# Side-chain swaps in a nanobody against a BrnT family toxin

The target is a bacterial BrnT family toxin: MIIDYDPNKSARNEQERGLPFTAAECFDWDGAVFSEDTRNDYPERRFIGLGKIGERVHVVCFTPITDGIRVISLRKANAREVRSYENATHE

The starting nanobody, numbered sequentially along its chain: QLQLVESGGGLVQAGGSMRLSCAASRNSFFLIMGWHRQAPGKQRELVAKIIFTLPTYADSVKGRFTISRDNTKNTVYLQMNSLKVEDTAVYYCAATSMRTDTLYWGQGTQVTVSS

Co-folded model of the target and the binder:
Amino acid sequence: MIIDYDPNKSARNEQERGLPFTAAECFDWDGAVFSEDTRNDYPERRFIGLGKIGERVHVVCFTPITDGIRVISLRKANAREVRSYENATHE
Amino acid sequence: QLQLVESGGGLVQAGGSMRLSCAASRNSFFLIMGWHRQAPGKQRELVAKIIFTLPTYADSVKGRFTISRDNTKNTVYLQMNSLKVEDTAVYYCAATSMRTDTLYWGQGTQVTVSS
């Protein structure tokens, strides 16, 4: 699966959060909980994945592409989101 | 153990339609699911795949086949319209596990298109 992204956004996210978008390669896609991001009228459909990278729950915003996904944003989940993940996955 | 269970195959006249279904036996989510087919004496070939909600198709089926999924049931469907004799094959459901980097296959369902 291809993980695509804007390299300038990835570099900024690494600088500000310590999370280059290549970290999405380690995201647990099989165990994640997904929803569609409808908070704004985006030109493409955007989706939110709530899942683990290592021991920590993260939030990935992405859109599907032909041979993979394009990462739009990546961050650690807050306490409320961790609880939501645990409830949905019985962790 | 993970099992993919196909259903919906059978005999259909050329020009007809058929819908295949594939359900995973576990509640594991599969980001990538798809359909392959193998005609007698030929290699198995990709027919359609869906990455989350985005479908892609082999050129031979574009405009005639539609792949879709129900994420709440971890089920993928193949709607086959305007069927041709050359669509006759065993159709296999496939799913990719990102955790194990492995491809899982169903047992296959026969589709036979008669003229």

All structures and binding outcomes here are computed predictions, not laboratory measurements.

## Design 1

I32L/I51P/R99K on the target: probably a large impairment. In the starting nanobody, Ile32 rests against the target's Met1, Ile51 lies on its Asp67 and Gly68, and Arg99 forms a salt bridge with its Asp28. The variant cannot be placed reliably. Proline may distort the CDR2 backbone, but no swap can be singled out. The start remains our reference, the design to beat.

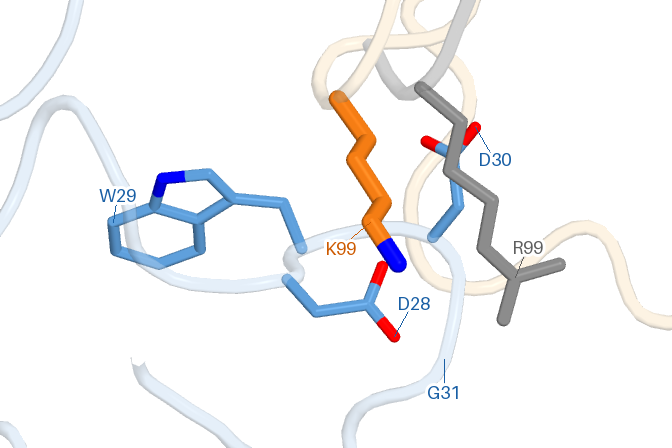
R99K overlaid on the earlier pose near target Asp28 and Asp30, with the old side chain gray, the new one orange and target residues blue. Dashes in these pictures mark polar contacts in a single prediction; the text follows the consensus of the predictions, so the two can differ.

## Design 2

I51M/F52Y/S97H modifies the binder, and its predicted affinity falls sharply. The reference nestles Phe52 among the target's Phe34, Phe47, Phe62 and Pro64, while Ser97 hydrogen-bonds to target Asp30. Tyrosine's hydroxyl may suit that oily patch poorly, though with no dependable pose this is only a guess.

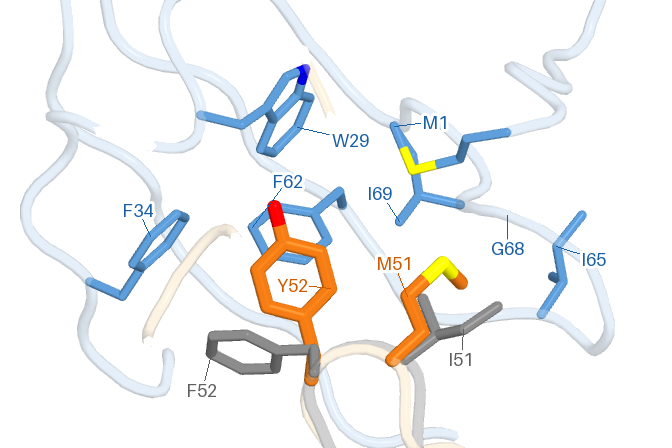
F52Y and I51M overlaid on the earlier pose, near target Phe34, Phe62 and Gly68.

## Design 3

Predicted binding after S28I/L31Y/F52L is much weaker. The binder sits differently: Leu52 keeps only Pro64 of the target's oily patch, Tyr31 loses leucine's contacts with target Met1 and Trp29, and Ile28 finds no lasting partner. Lost hydrophobic packing is a plausible cause.

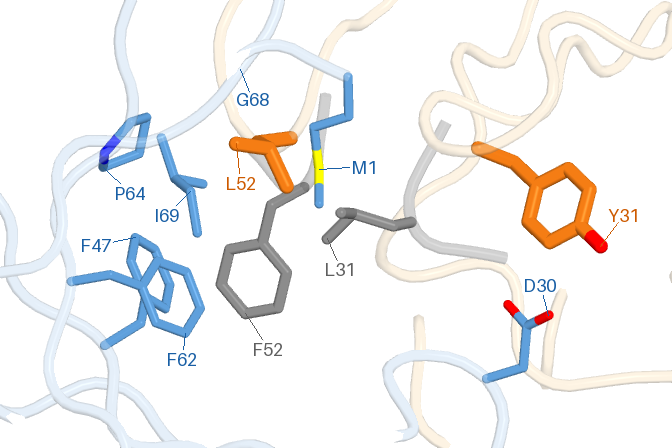
F52L and L31Y, with target Met1, Asp30, Phe47 and Pro64.

## Design 4

F30M/L31Y/I51W on the target: a probable improvement. The pose shifts, and Met30 reaches the target's Met1, Trp29 and Phe34, whereas Phe30 had no steady partner. Tyr31 drops out of contact. Trp51 lies against target Met1 and Gly68 and hydrogen-bonds to the backbone of Ile65 and Gly68.

Tryptophan offers a broad ring and an NH donor that isoleucine lacks, which may help, although the swaps share the credit. All three carry forward into the new reference.

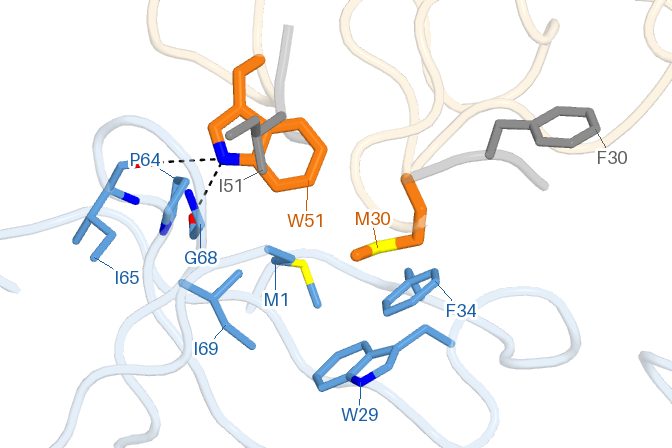
I51W and F30M, with target Met1, Trp29, Phe34, Ile65 and Gly68.

## Design 5

With T53G, the binder's expected affinity falls. Thr53 leans on the target's Arg45 and Phe47, while glycine only grazes Arg45. Removing the side chain probably costs packing and may loosen CDR2.

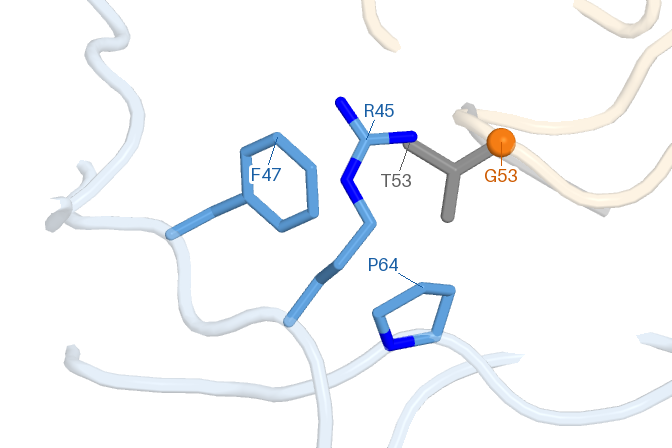
T53G, with target Arg45, Phe47 and Pro64.

## Design 6

Modelled binding after M30L is weaker. Leucine keeps the target's Trp29 and Phe34 but misses its Met1. Both side chains are hydrophobic, so methionine's longer, unbranched shape seems to be the better fit.

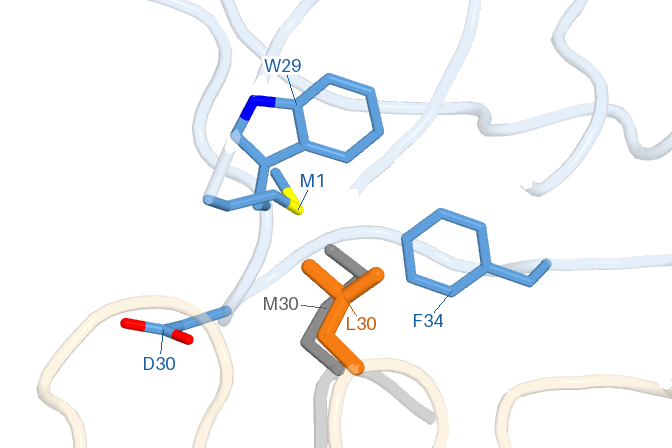
M30L, with target Met1, Trp29 and Phe34.

## Design 7

W51M on the target: a probable impairment. Methionine merely brushes target Ile65 and Thr66, giving up tryptophan's packing and backbone hydrogen bonds. The binder's Leu54 also loses target Ile65, and its Met98 loses target Asp67. Being hydrophobic is apparently not enough at position 51.

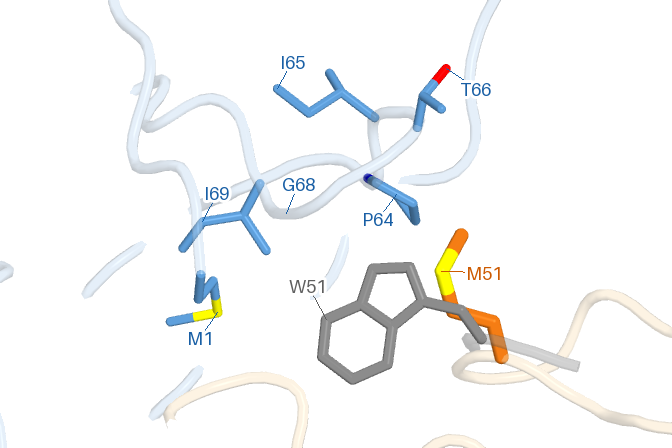
W51M, with target Met1, Ile65, Thr66 and Gly68.

## Design 8

M30V/W51Q/T53G alters the binder, and its computed affinity drops steeply. No trustworthy pose emerges. Each swap shrinks a side chain that touches the target in the reference, and T53G is already unfavorable alone, so the losses may add up.

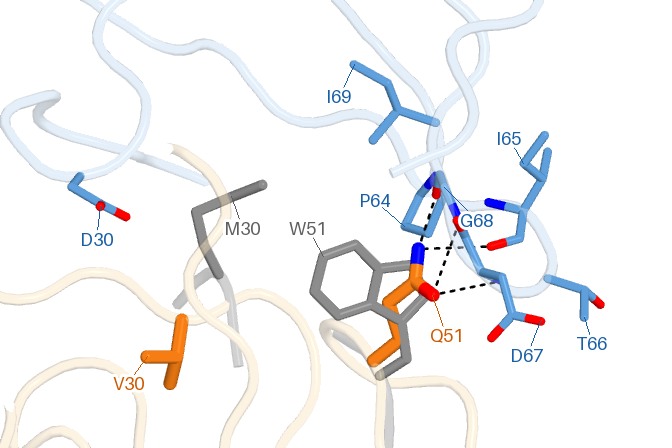
W51Q and M30V, with target Asp30, Ile65 and Gly68.

## Design 9

Binding after R99N is predicted to be stronger. Arg99 lies on the target's Trp29 and forms a salt bridge with its Asp30. Asparagine trades that charge pairing for hydrogen bonds to the backbone of target Phe27, Trp29 and Asp30, which its short amide seems well shaped to reach.

Elsewhere, binder Lys49 gains a salt bridge with target Asp67, while binder Met30 slips off target Met1. This design becomes the reference.

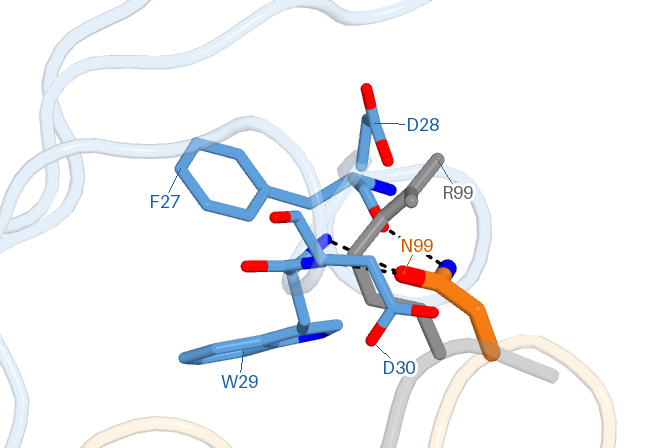
R99N near target Phe27, Asp28, Trp29 and Asp30, with the old binder overlaid on the new pose.

## Design 10

F52Y/S97I/N99Y on the target: probably a major setback. In a shifted pose, Tyr52 hydrogen-bonds to target Arg45 but leaves Trp29, Phe34 and Phe62. Ile97 cannot make serine's hydrogen bond to target Asp30, and Tyr99 moves from asparagine's partners toward the target's N-terminus. The new contacts apparently fail to repay the old.

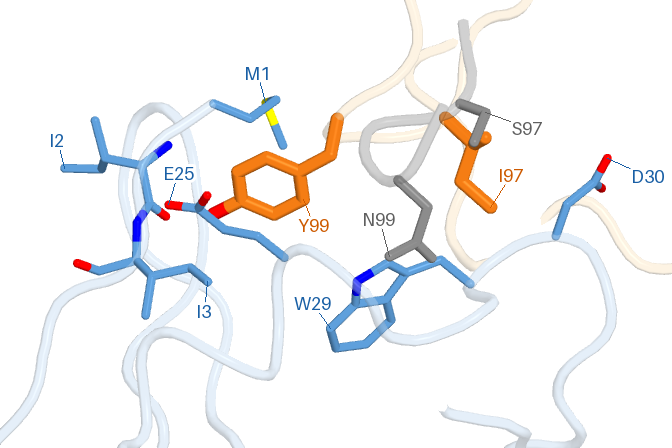
N99Y and S97I near target Met1, Ile3 and Asp30, with the old binder overlaid on the new pose.

## Design 11

With W51Y/F52L/N99R, predicted affinity falls a long way. The pose shifts, with Tyr51 still bonding to the target's backbone and Arg99 pairing with its Asp30. Leu52, however, touches only target Pro64. Leaving the aromatic patch may matter, as may losing asparagine's hydrogen bonds.

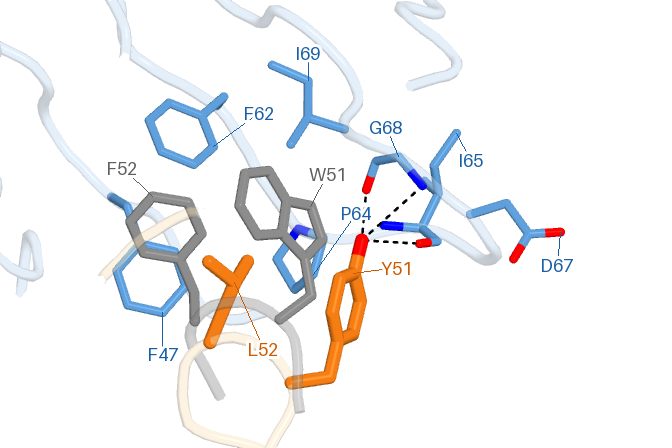
W51Y and F52L, with target Phe47, Pro64, Ile65 and Gly68.

## Design 12

Computed binding after R26K is about the same. Neither side chain at this CDR1 position keeps in touch with the target, and the positive charge is conserved. The reference remains design 9.

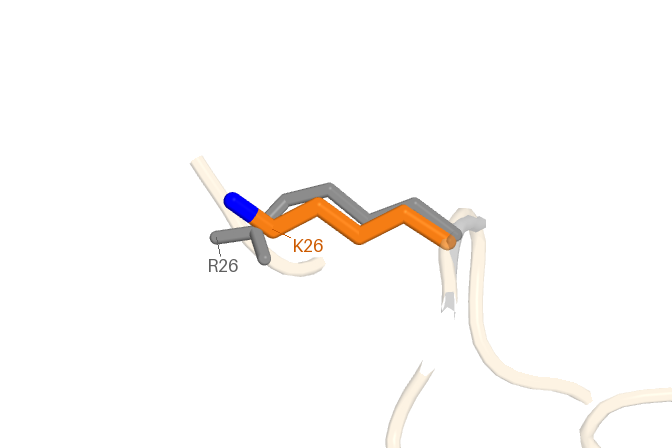
R26K, with no target residue near enough to draw.

## Design 13

M30S/T53W/L54Y on the target: probably a large impairment. Trp53 and Tyr54 keep their predecessors' partners and add target Pro64 and Thr66, respectively. But Ser30 replaces packing on target Trp29 with a hydrogen bond to its backbone, and binder Phe52 loses target Trp29 and Phe34. Extra bulk in CDR2 seemingly cannot offset poorer coverage of those rings.

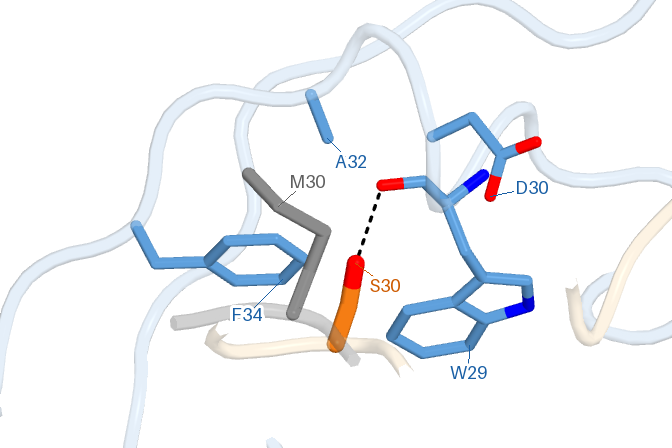
M30S, with target Trp29, Asp30, Ala32 and Phe34.

## Design 14

R26K/F52I/N99R modifies the binder, and its predicted affinity rises. Ile52 holds only target Phe47 and Pro64, but the binder's Phe29 now covers target Phe62, and its Met30 regains target Met1. Arg99 pairs with target Asp30, binder Asn27 bonds to the backbone of target Ala32, and Lys26 stays out of contact.

R26K alone changes little, and arginine earlier trailed asparagine, so Ile52 may be letting CDR1 settle more snugly. No design isolates that swap, however. The three go forward together as the reference.

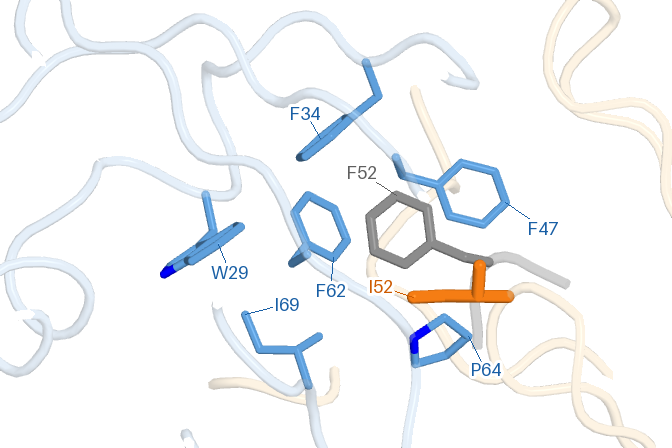
F52I, with target Phe34, Phe47, Phe62 and Pro64.

## Design 15

Expected binding after W51I is much weaker. Restoring the original isoleucine removes the hydrogen bonds to the backbone of target Ile65 and Gly68 and the packing on its Met1, leaving only glancing contacts. As a lone swap, this is good evidence that the modelled interface depends on Trp51.

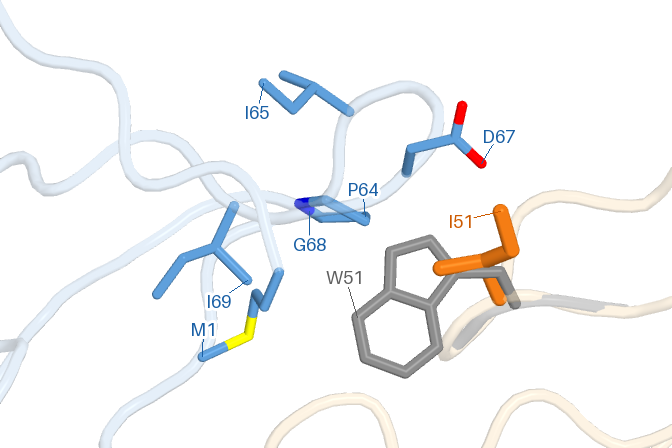
W51I, with target Met1, Ile65 and Gly68.

## Design 16

F29H/L54T/M98V on the target: probably a severe loss. His29 retains target Phe34 but loses Phe47 and Phe62. Thr54 lets go of target Pro64 and Ile65. Val98 gains a backbone hydrogen bond with target Met1 but leaves Asp67. Smaller, more polar residues at 29 and 54 likely cover the hydrophobic surface less well.

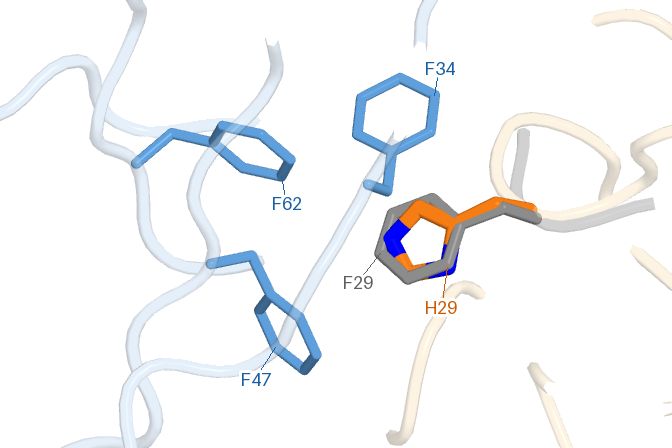
F29H, with target Phe34, Phe47 and Phe62.

## Design 17

With S28I/M30I/I52L, modelled affinity falls. Ile28, like serine, has no lasting partner. Ile30 loses target Met1, much as leucine did, and Leu52 loses target Phe47 while keeping Pro64. Leucine and isoleucine are isomers, so the position of the branch may govern what residue 52 can reach.

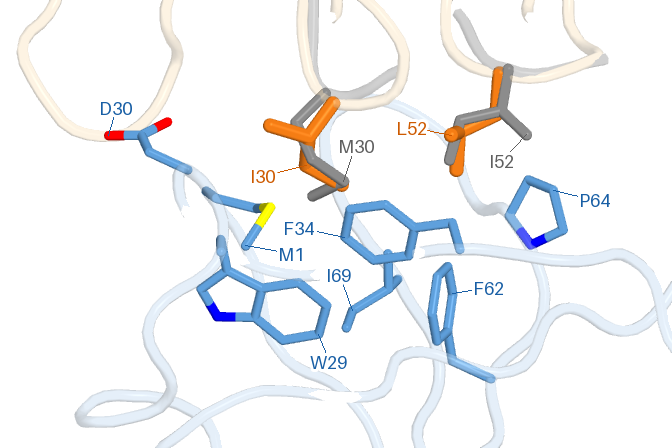
M30I and I52L, with target Met1, Trp29, Phe34 and Pro64.

## Design 18

Binding after M30F/W51I/I52L is predicted to be far weaker. Without a reliable pose, there are no new contacts to read. W51I is very costly alone and could explain much of the drop, perhaps compounded by disturbed packing at binder positions 30 and 52.

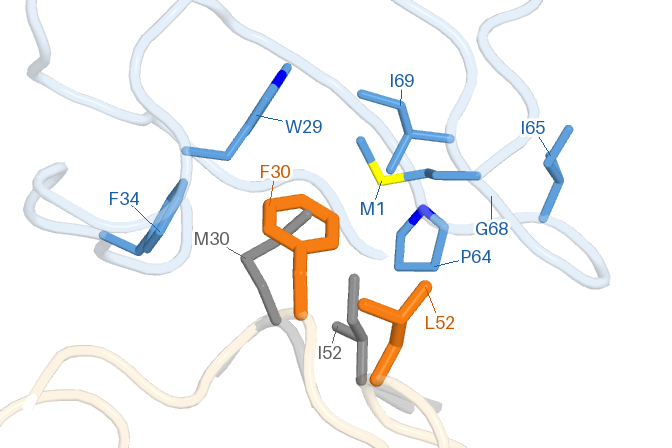
M30F and I52L, with target Met1, Trp29, Phe34 and Pro64.

## What this target wants

The best overall is design 14, with a confidently modelled interface and far better predicted binding than the start. It carries R26K/F30M/L31Y/I51W/F52I: QLQLVESGGGLVQAGGSMRLSCAASKNSFMYIMGWHRQAPGKQRELVAKIWITLPTYADSVKGRFTISRDNTKNTVYLQMNSLKVEDTAVYYCAATSMRTDTLYWGQGTQVTVSS

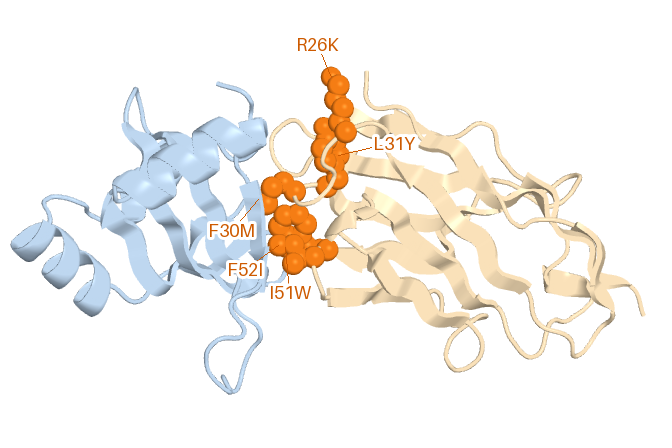
The whole final complex, with the target pale blue, the binder pale orange and side chains that differ from the start as orange spheres.

The predictions favor hydrophobic coverage of the target's aromatic patch. In CDR1, that means an aromatic Phe29 against target Phe34, Phe47 and Phe62, and a flexible Met30 spanning target Met1, Trp29 and Phe34.

In CDR2, they favor Trp51, which combines broad packing with hydrogen bonds to the target's backbone at Ile65 and Gly68. Beside it, Ile52, Thr53 and Leu54 together cover target Arg45, Phe47, Pro64 and Ile65. Phenylalanine also serves at 52.

In CDR3, Met98 lies on target Met1 and Asp67, while position 99 favors a polar partner for the target's Asp30 region. Asparagine does better alongside Phe52, and arginine appears with Ile52 in the best design.

The predictions argue against methionine or isoleucine at 51, leucine at 30 and glycine at 53. Leucine or tyrosine at 52, and more polar residues at 29, 30 or 54, also look unfavorable, though they appear only in combination with other swaps.